# Design review: a nanobody against a DUF5659 protein

The site on this DUF5659 domain-containing protein, from the Microgenomates group, mixes exposed leucines and aromatic rings with glutamates, amides and backbone groups. A binder has to cover the nonpolar surface while leaving the polar groups with partners, whether its own atoms or water.

Target sequence: MDKQYKTKDIFEAAWIYSQNIPLLWLEPDGRYFWFVFENKSIVEPLASQYWSQKAEGNIKQFVNSLKTLKDLIFSQKGEWRENSK

Starting nanobody (VHH): QVQLVETGGGLVQPGGSLRLSCTASGFTFSKDSMNWVRQAPGKGLEWLSGISSDGSSISYADSVKGRFTISRDNAKNTLYLQMNSLQPDDTAVYFCARYSNTRSGGQPSPKTYWGQGTQVTVSS

Backbone model:
Amino acid sequence: MDKQYKTKDIFEAAWIYSQNIPLLWLEPDGRYFWFVFENKSIVEPLASQYWSQKAEGNIKQFVNSLKTLKDLIFSQKGEWRENSK
Amino acid sequence: QVQLVETGGGLVQPGGSLRLSCTASGFTFSKDSMNWVRQAPGKGLEWLSGISSDGSSISYADSVKGRFTISRDNAKNTLYLQMNSLQPDDTAVYFCARYSNTRSGGQPSPKTYWGQGTQVTVSS
Repeated sequence: MDKQYKTKDIFEAAWIYSQNIPLLWLEPDGRYFWFVFENKSIVEPLASQYWSQKAEGNIKQFVNSLKTLKDLIFSQKGEWRENSK
Repeated sequence: QVQLVETGGGLVQPGGSLRLSCTASGFTFSKDSMNWVRQAPGKGLEWLSGISSDGSSISYADSVKGRFTISRDNAKNTLYLQMNSLQPDDTAVYFCARYSNTRSGGQPSPKTYWGQGTQVTVSS
């Protein structure tokens, strides 16, 4: 039973995260990470708003969310990348 | 004082089973997602599985899917990993990992915490 929504797109993920949807974890996929969110039924409409250019929200909150996710990826890549090579 | 303590590792023969436990303290265990990761000798960390706070959402890495089962008991603040059909390539130190979505001052501040690990060795 798949209640998860996953995306590799950091901008889509930042939009979802900025709407106070908790991030469950990051799933590694080679050089990339999937951003995993719970509650697919709530997240899918948010993702649709983003891709149809209908997302509305606080721009600074989005930018802060994007920075947070970038910092998280960078931190996790440091651990995975250095040892997995 | 977040603390995660992994137990249950040991030496097993190929094909054997082990059940790992991770006891948590210093945070509200039932509000956070939890994960298992491992580090084989000379290798980097490998994410194995994640479970949501209420256990309703679970994912596995392809390398362990079908052989490993993650579960949690929120009343006991404990995370579990049942490992079946173990093979030599499963030899590693196993860690439980907490992902926190803490917000401080209205800003998101997620962090990952993990314990000291428990050694699993699969050898004839």

All structures here are computer models, and every effect on binding is predicted from them, not measured. Residues are numbered sequentially along each chain, without an antibody numbering scheme. Each candidate is built from the current lead and compared with it.

## CDR3 and the surface around target Trp25

N101F, in CDR3, leaves predicted binding about the same, so the starting design remains the lead. Asparagine touches target Pro22 and hydrogen-bonds to the backbone of Leu23, whereas phenylalanine lies against Leu23 and Leu72. The new nonpolar contact may just repay the lost bond.

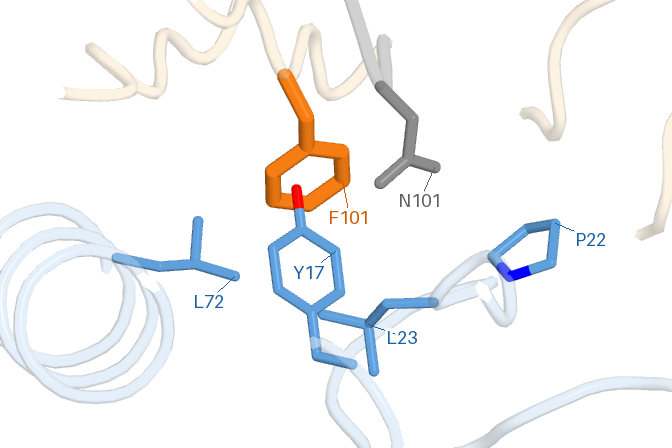
N101F, with the old side chain gray, the new one orange, and target Tyr17, Pro22, Leu23 and Leu72 blue. Here and below, any dashes link polar atoms that lie close in one sampled model; some don't hold up in repeat predictions, and the text doesn't count them.

N35I, in CDR1, is predicted to strengthen binding and becomes the current lead. Asparagine only grazes target Trp25, while isoleucine rests against it, probably a better match for the indole ring. Binder Tyr99 also gains a hydrogen bond to the backbone of target Leu26.

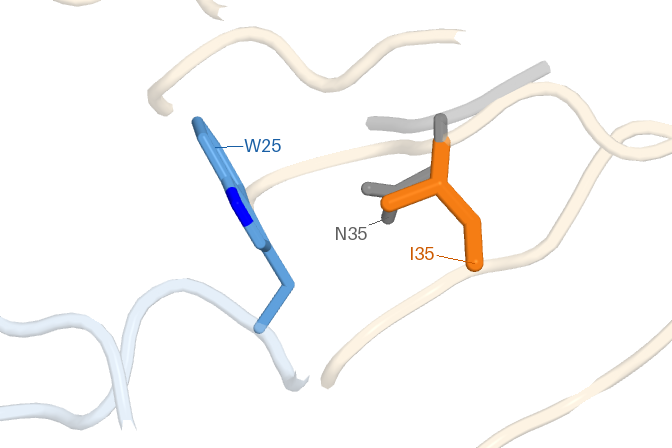
N35I beside target Trp25.

S59F, in CDR2, ranks lower and is dropped. Serine hydrogen-bonds to target Gln4 and Glu27 and contacts Trp25. A phenyl ring may be too bulky here, but the variant has no reliable modelled pose to confirm that.

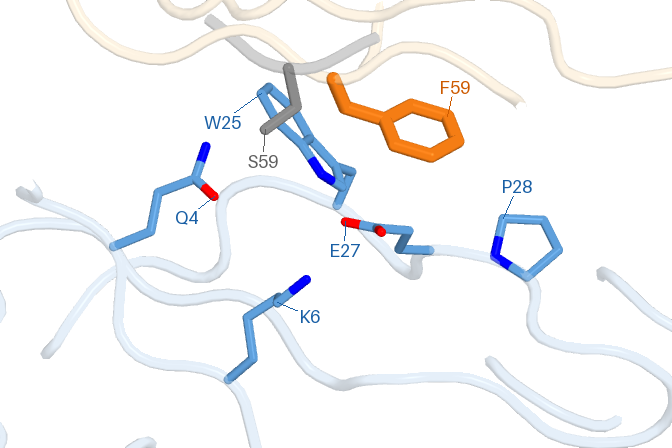
S59F with target Gln4, Trp25 and Glu27.

T112I, in CDR3, brings a predicted gain and joins N35I in the lead. Threonine's hydrogen bond to target Gln76 gives way to close contact with Ser75 and Gln76, and binder Tyr99 settles against target Leu26. This fit seems to outweigh the loss of binder Leu45's contact with target Glu79 and binder Ser59's bond to target Glu27.

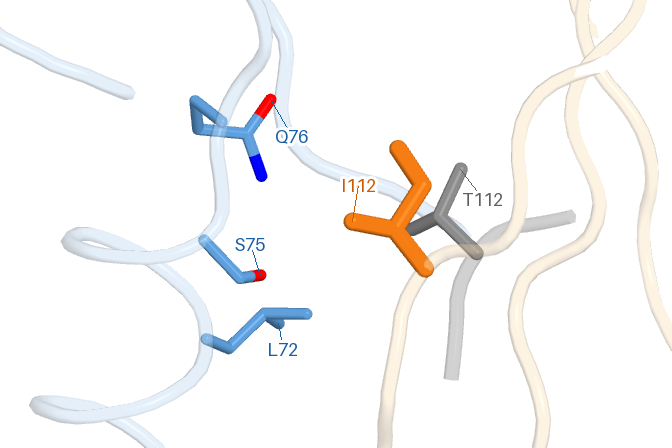
T112I near target Leu72, Ser75 and Gln76.

## CDR1 and CDR2 along the target's strands and polar rim

S57I, in CDR2, ranks level with the lead and is not kept. Serine bonds to target Gln4 and touches Glu38, while isoleucine spreads across Lys3, Gln4, Leu24 and Glu38. Target Glu38 loses both its hydrogen bond to binder Ser56 and its unfavorable closeness to binder Asp54, so gains and losses may cancel.

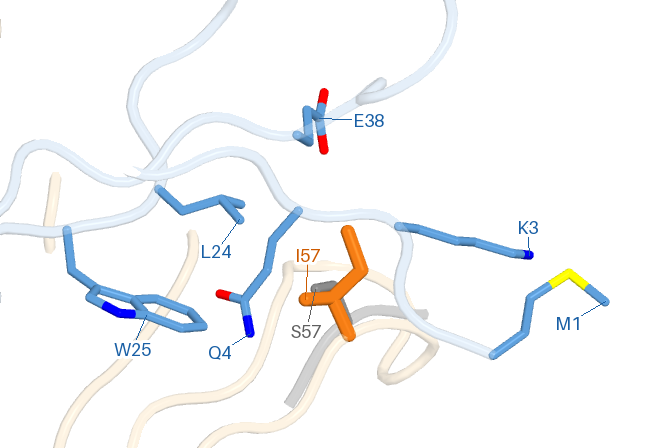
S57I among target Lys3, Gln4, Leu24 and Glu38.

S56E, next door, makes no appreciable predicted difference, and the lead stands. Serine's hydrogen bond to target Glu38 disappears, and glutamate finds no lasting partner. The bond seems to be worth little, perhaps because water can replace it.

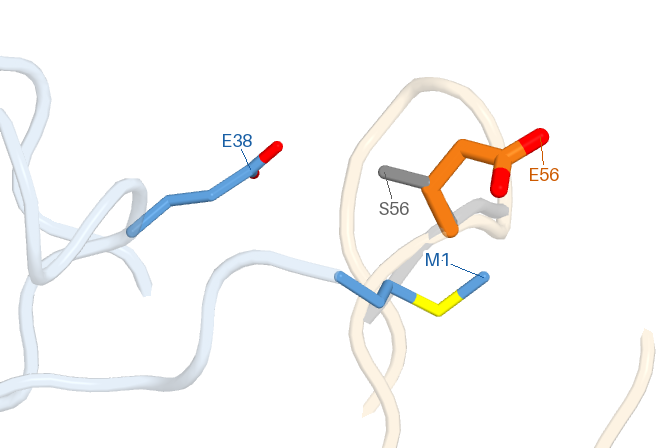
S56E with target Met1 and Glu38.

G50E, in CDR2, is predicted to weaken binding greatly and is discarded. Glycine just brushes target Trp25, and the glutamate variant cannot be placed with confidence. A plausible reading is that a long, charged side chain has neither room nor enough water beside that ring.

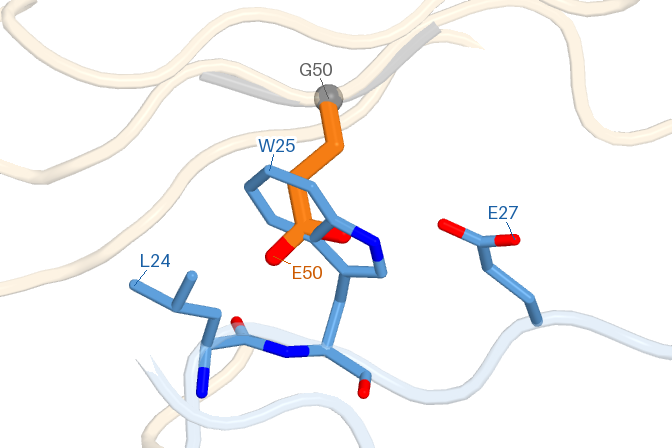
G50E laid onto the earlier design's pose, with target Leu24, Trp25 and Glu27.

I35N, which restores the original CDR1 residue, produces a large predicted loss, so Ile35 stays. Contact with target Trp25 becomes marginal, and binder Tyr99 loses both its packing and its backbone bond with target Leu26. Binder Ser59 regains target Trp25 and Glu27, and binder Pro110 regains target Leu72, without making up the difference. Both directions of this swap suggest that Ile35 helps position Tyr99.

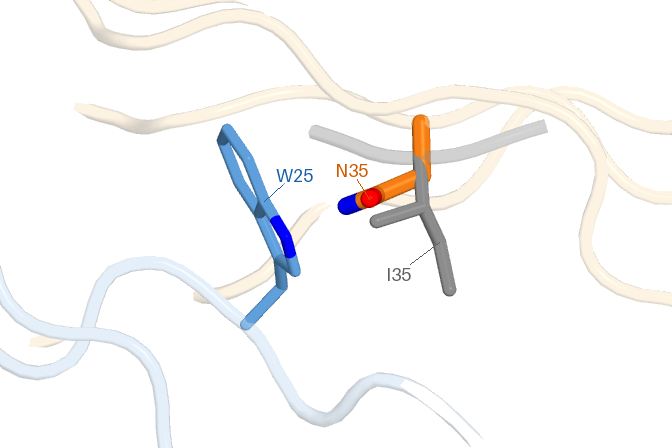
I35N beside target Trp25.

S57R, in CDR2, ranks far lower and is set aside. Serine's contacts with target Gln4 and Glu38 cannot be compared with arginine's, because no dependable pose emerges. Since isoleucine is tolerated, arginine's length or charge is the likelier problem, despite the nearby target glutamate.

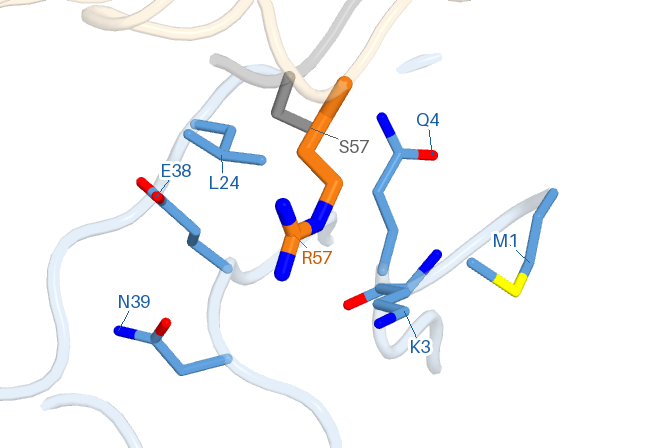
S57R near target Lys3, Gln4 and Glu38.

S33Y, in CDR1, is predicted to impair binding severely and is not retained. Serine hydrogen-bonds to the backbone of target Leu24 and sits against Leu24 and Trp25. The variant's pose is uncertain, but a tyrosine ring probably cannot fit where so short a side chain reaches the strand.

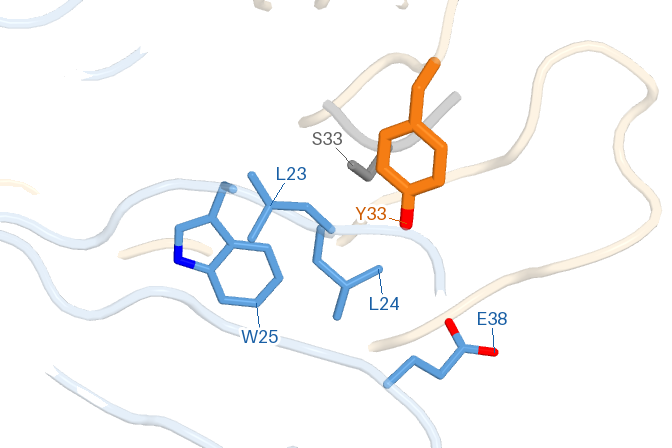
S33Y with target Leu23, Leu24 and Trp25.

With S59R, in CDR2, the nanobody is predicted to bind more weakly, and serine stays. Arginine exchanges the hydrogen bond to target Gln4 for contact with Gln4, Trp25 and Glu27, including a salt bridge to Glu27. It also approaches the positive target Lys6, and binder Tyr99 loses target Leu72. Bulk would explain the results for both arginine and phenylalanine, with repulsion a possible extra cost here.

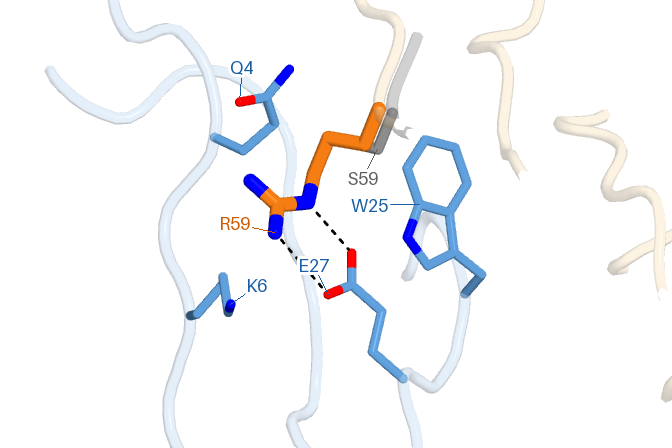
S59R among target Gln4, Lys6, Trp25 and Glu27.

## CDR3 between the target's strand and helices

Y99V ranks lower, leaving the lead unchanged. Tyrosine spans target Trp25, Leu26 and Leu72 and bonds to the Leu26 backbone, while valine reaches only Leu24 and Trp25. New contacts from binder Leu45, Arg103 and Pro110 do not compensate, which suggests that tyrosine's reach and hydrogen bonding matter.

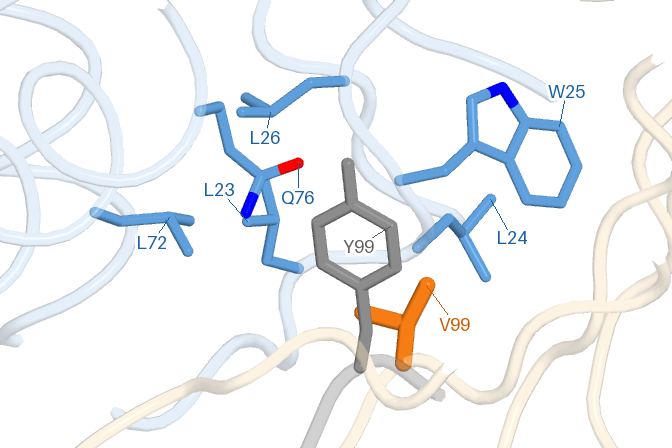
Y99V with target Leu24, Trp25, Leu26 and Leu72.

I112Y is predicted to weaken binding sharply and is dropped. Isoleucine meets target Ser75 and Gln76, but tyrosine keeps only Gln76. Although binder Leu45 recovers target Glu79, binder Tyr99 loses its contact and hydrogen bond with target Leu26. The larger ring may shift how CDR3 sits.

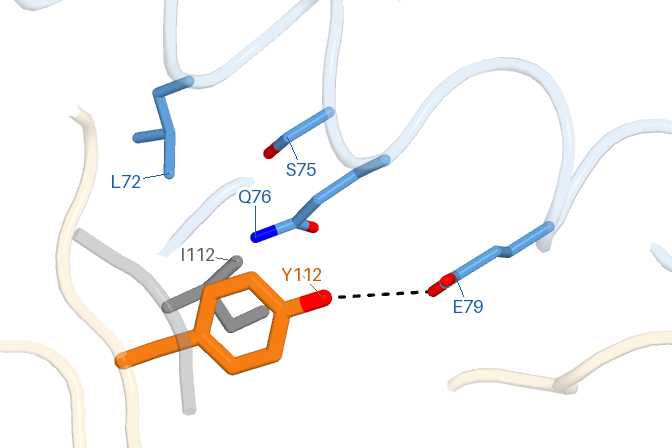
I112Y near target Leu72, Ser75, Gln76 and Glu79.

N101W leaves the ranking essentially unchanged and is not adopted. In place of asparagine's contact with target Pro22, tryptophan lies against Leu23 and Leu72 and bonds to the Leu23 backbone. Binder Tyr99 meanwhile loses packing with target Leu26. As with phenylalanine, added aromatic surface brings no net predicted benefit.

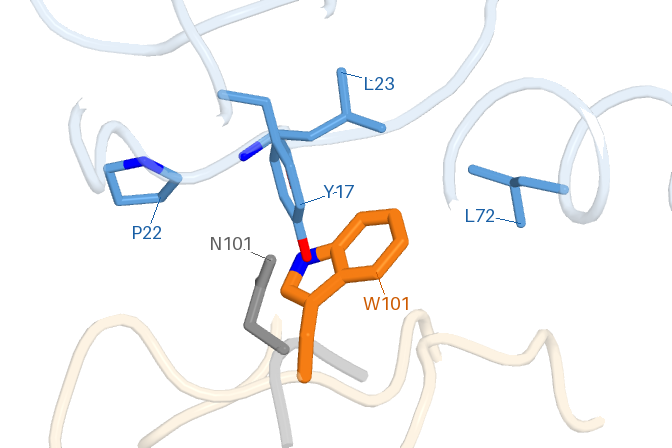
N101W with target Pro22, Leu23 and Leu72.

P110L is predicted to improve binding and is carried forward with N35I and T112I. Proline only skims target Leu72, whereas leucine nestles against Tyr17, Leu23 and Leu72, probably shielding this hydrophobic patch from water. Binder Arg103 gains a hydrogen bond to target Asn20 and binder Pro108 meets target Asn64, though binder Tyr99 gives up packing against target Leu26.

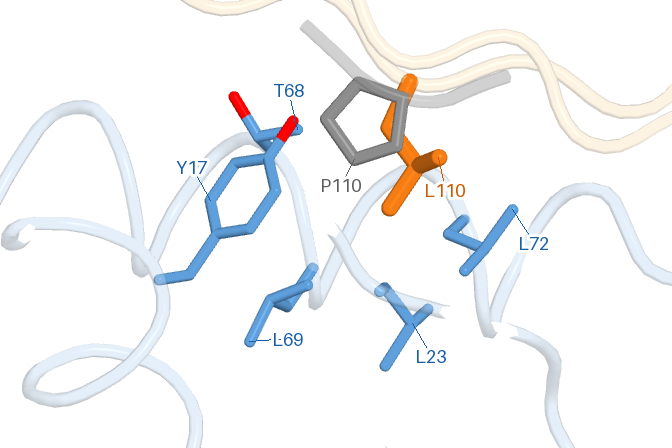
P110L among target Tyr17, Leu23, Thr68 and Leu72.

## CDR2 beside target Gln4 and Glu38

S59G is neutral in the predictions, so the lead keeps serine. Glycine forfeits the side-chain bond to target Gln4 and hardly reaches Gln4 or Trp25, but the backbone of binder Ile58 bonds to Gln4 instead. Across all the variants at position 59, small size appears more important than the hydroxyl.

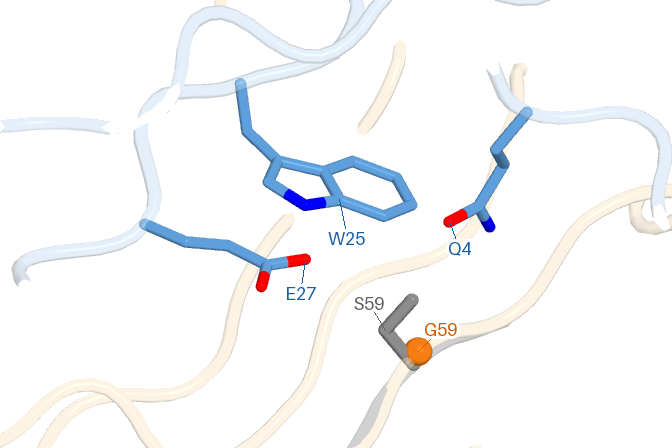
S59G with target Gln4, Trp25 and Glu27.

D54Y ranks about even with the lead and is not taken up. It removes a negative charge near target Glu38, but tyrosine makes no stable target contact. Binder Pro108 also loses its contact with target Asn64 and its backbone bond to target Thr68. The repulsion may be minor, or its relief may be offset.

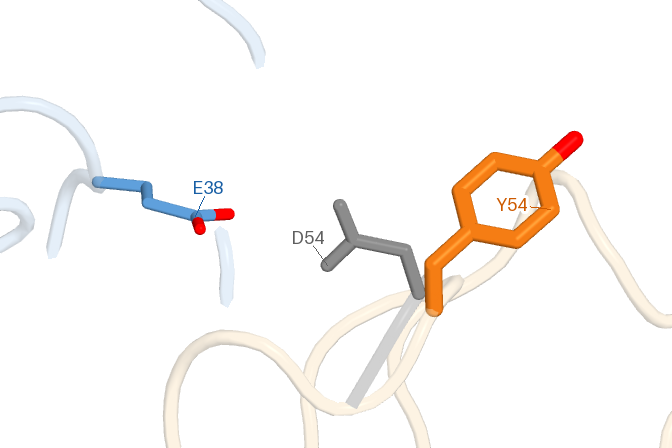
D54Y beside target Glu38.

## CDR3 at target Tyr17 and Leu72

L110G gives a predicted loss, and leucine is retained. Contact with target Tyr17, Leu23 and Leu72 dwindles to a light touch on Tyr17, Thr68 and Leu72. Binder Tyr99 and Pro108 pick up target Leu26 and Ser65, respectively, without closing the gap. Leucine's advantage therefore seems to come from its side chain, beyond simply removing proline.

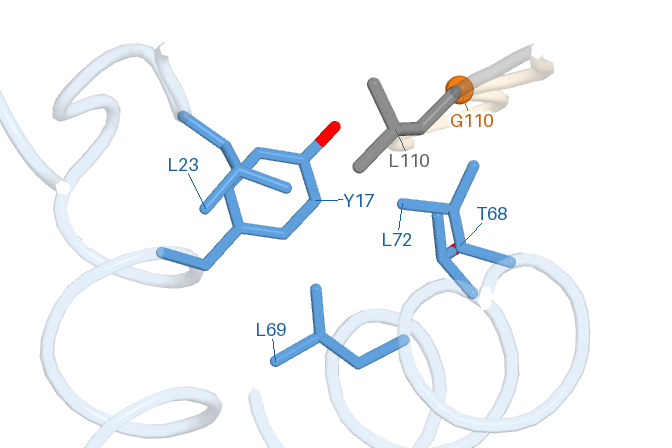
L110G among target Tyr17, Leu23, Thr68 and Leu72.

## The interface as a whole

The best design combines N35I, T112I and P110L. It ranks far higher than the start, and its interface is predicted with moderate confidence.

Final sequence: QVQLVETGGGLVQPGGSLRLSCTASGFTFSKDSMIWVRQAPGKGLEWLSGISSDGSSISYADSVKGRFTISRDNAKNTLYLQMNSLQPDDTAVYFCARYSNTRSGGQPSLKIYWGQGTQVTVSS

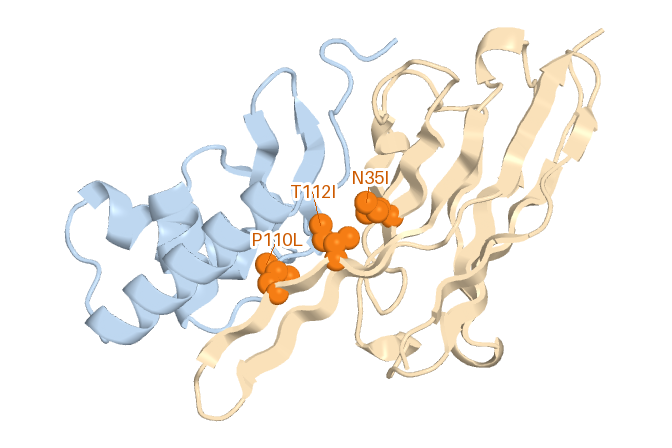
The final complex, with the target pale blue, the binder pale orange, and binder Ile35, Leu110 and Ile112 as orange spheres.

The predictions favor medium-sized aliphatic side chains at three binder positions: Ile35 on target Trp25, Leu110 on the target's Tyr17, Leu23 and Leu72 patch, and Ile112, which lies against target Leu72 in the final model. They also favor binder Tyr99, with its hydrogen bond to the backbone of target Leu26. The binder's framework residues Val37, Leu45, Trp47 and Trp114 surround target Trp80, although no candidate tests them.

Near target Trp25, the models prefer binder positions 33, 50 and 59 to stay small: serine, glycine, and serine or glycine, respectively. Binder positions 54, 56 and 101 tolerate the mutations tried without a predicted gain. The predictions argue against aromatic rings at 33, 59 or 112, glutamate at 50, arginine at 57 or 59, asparagine at 35, and shorter side chains at 99 or 110.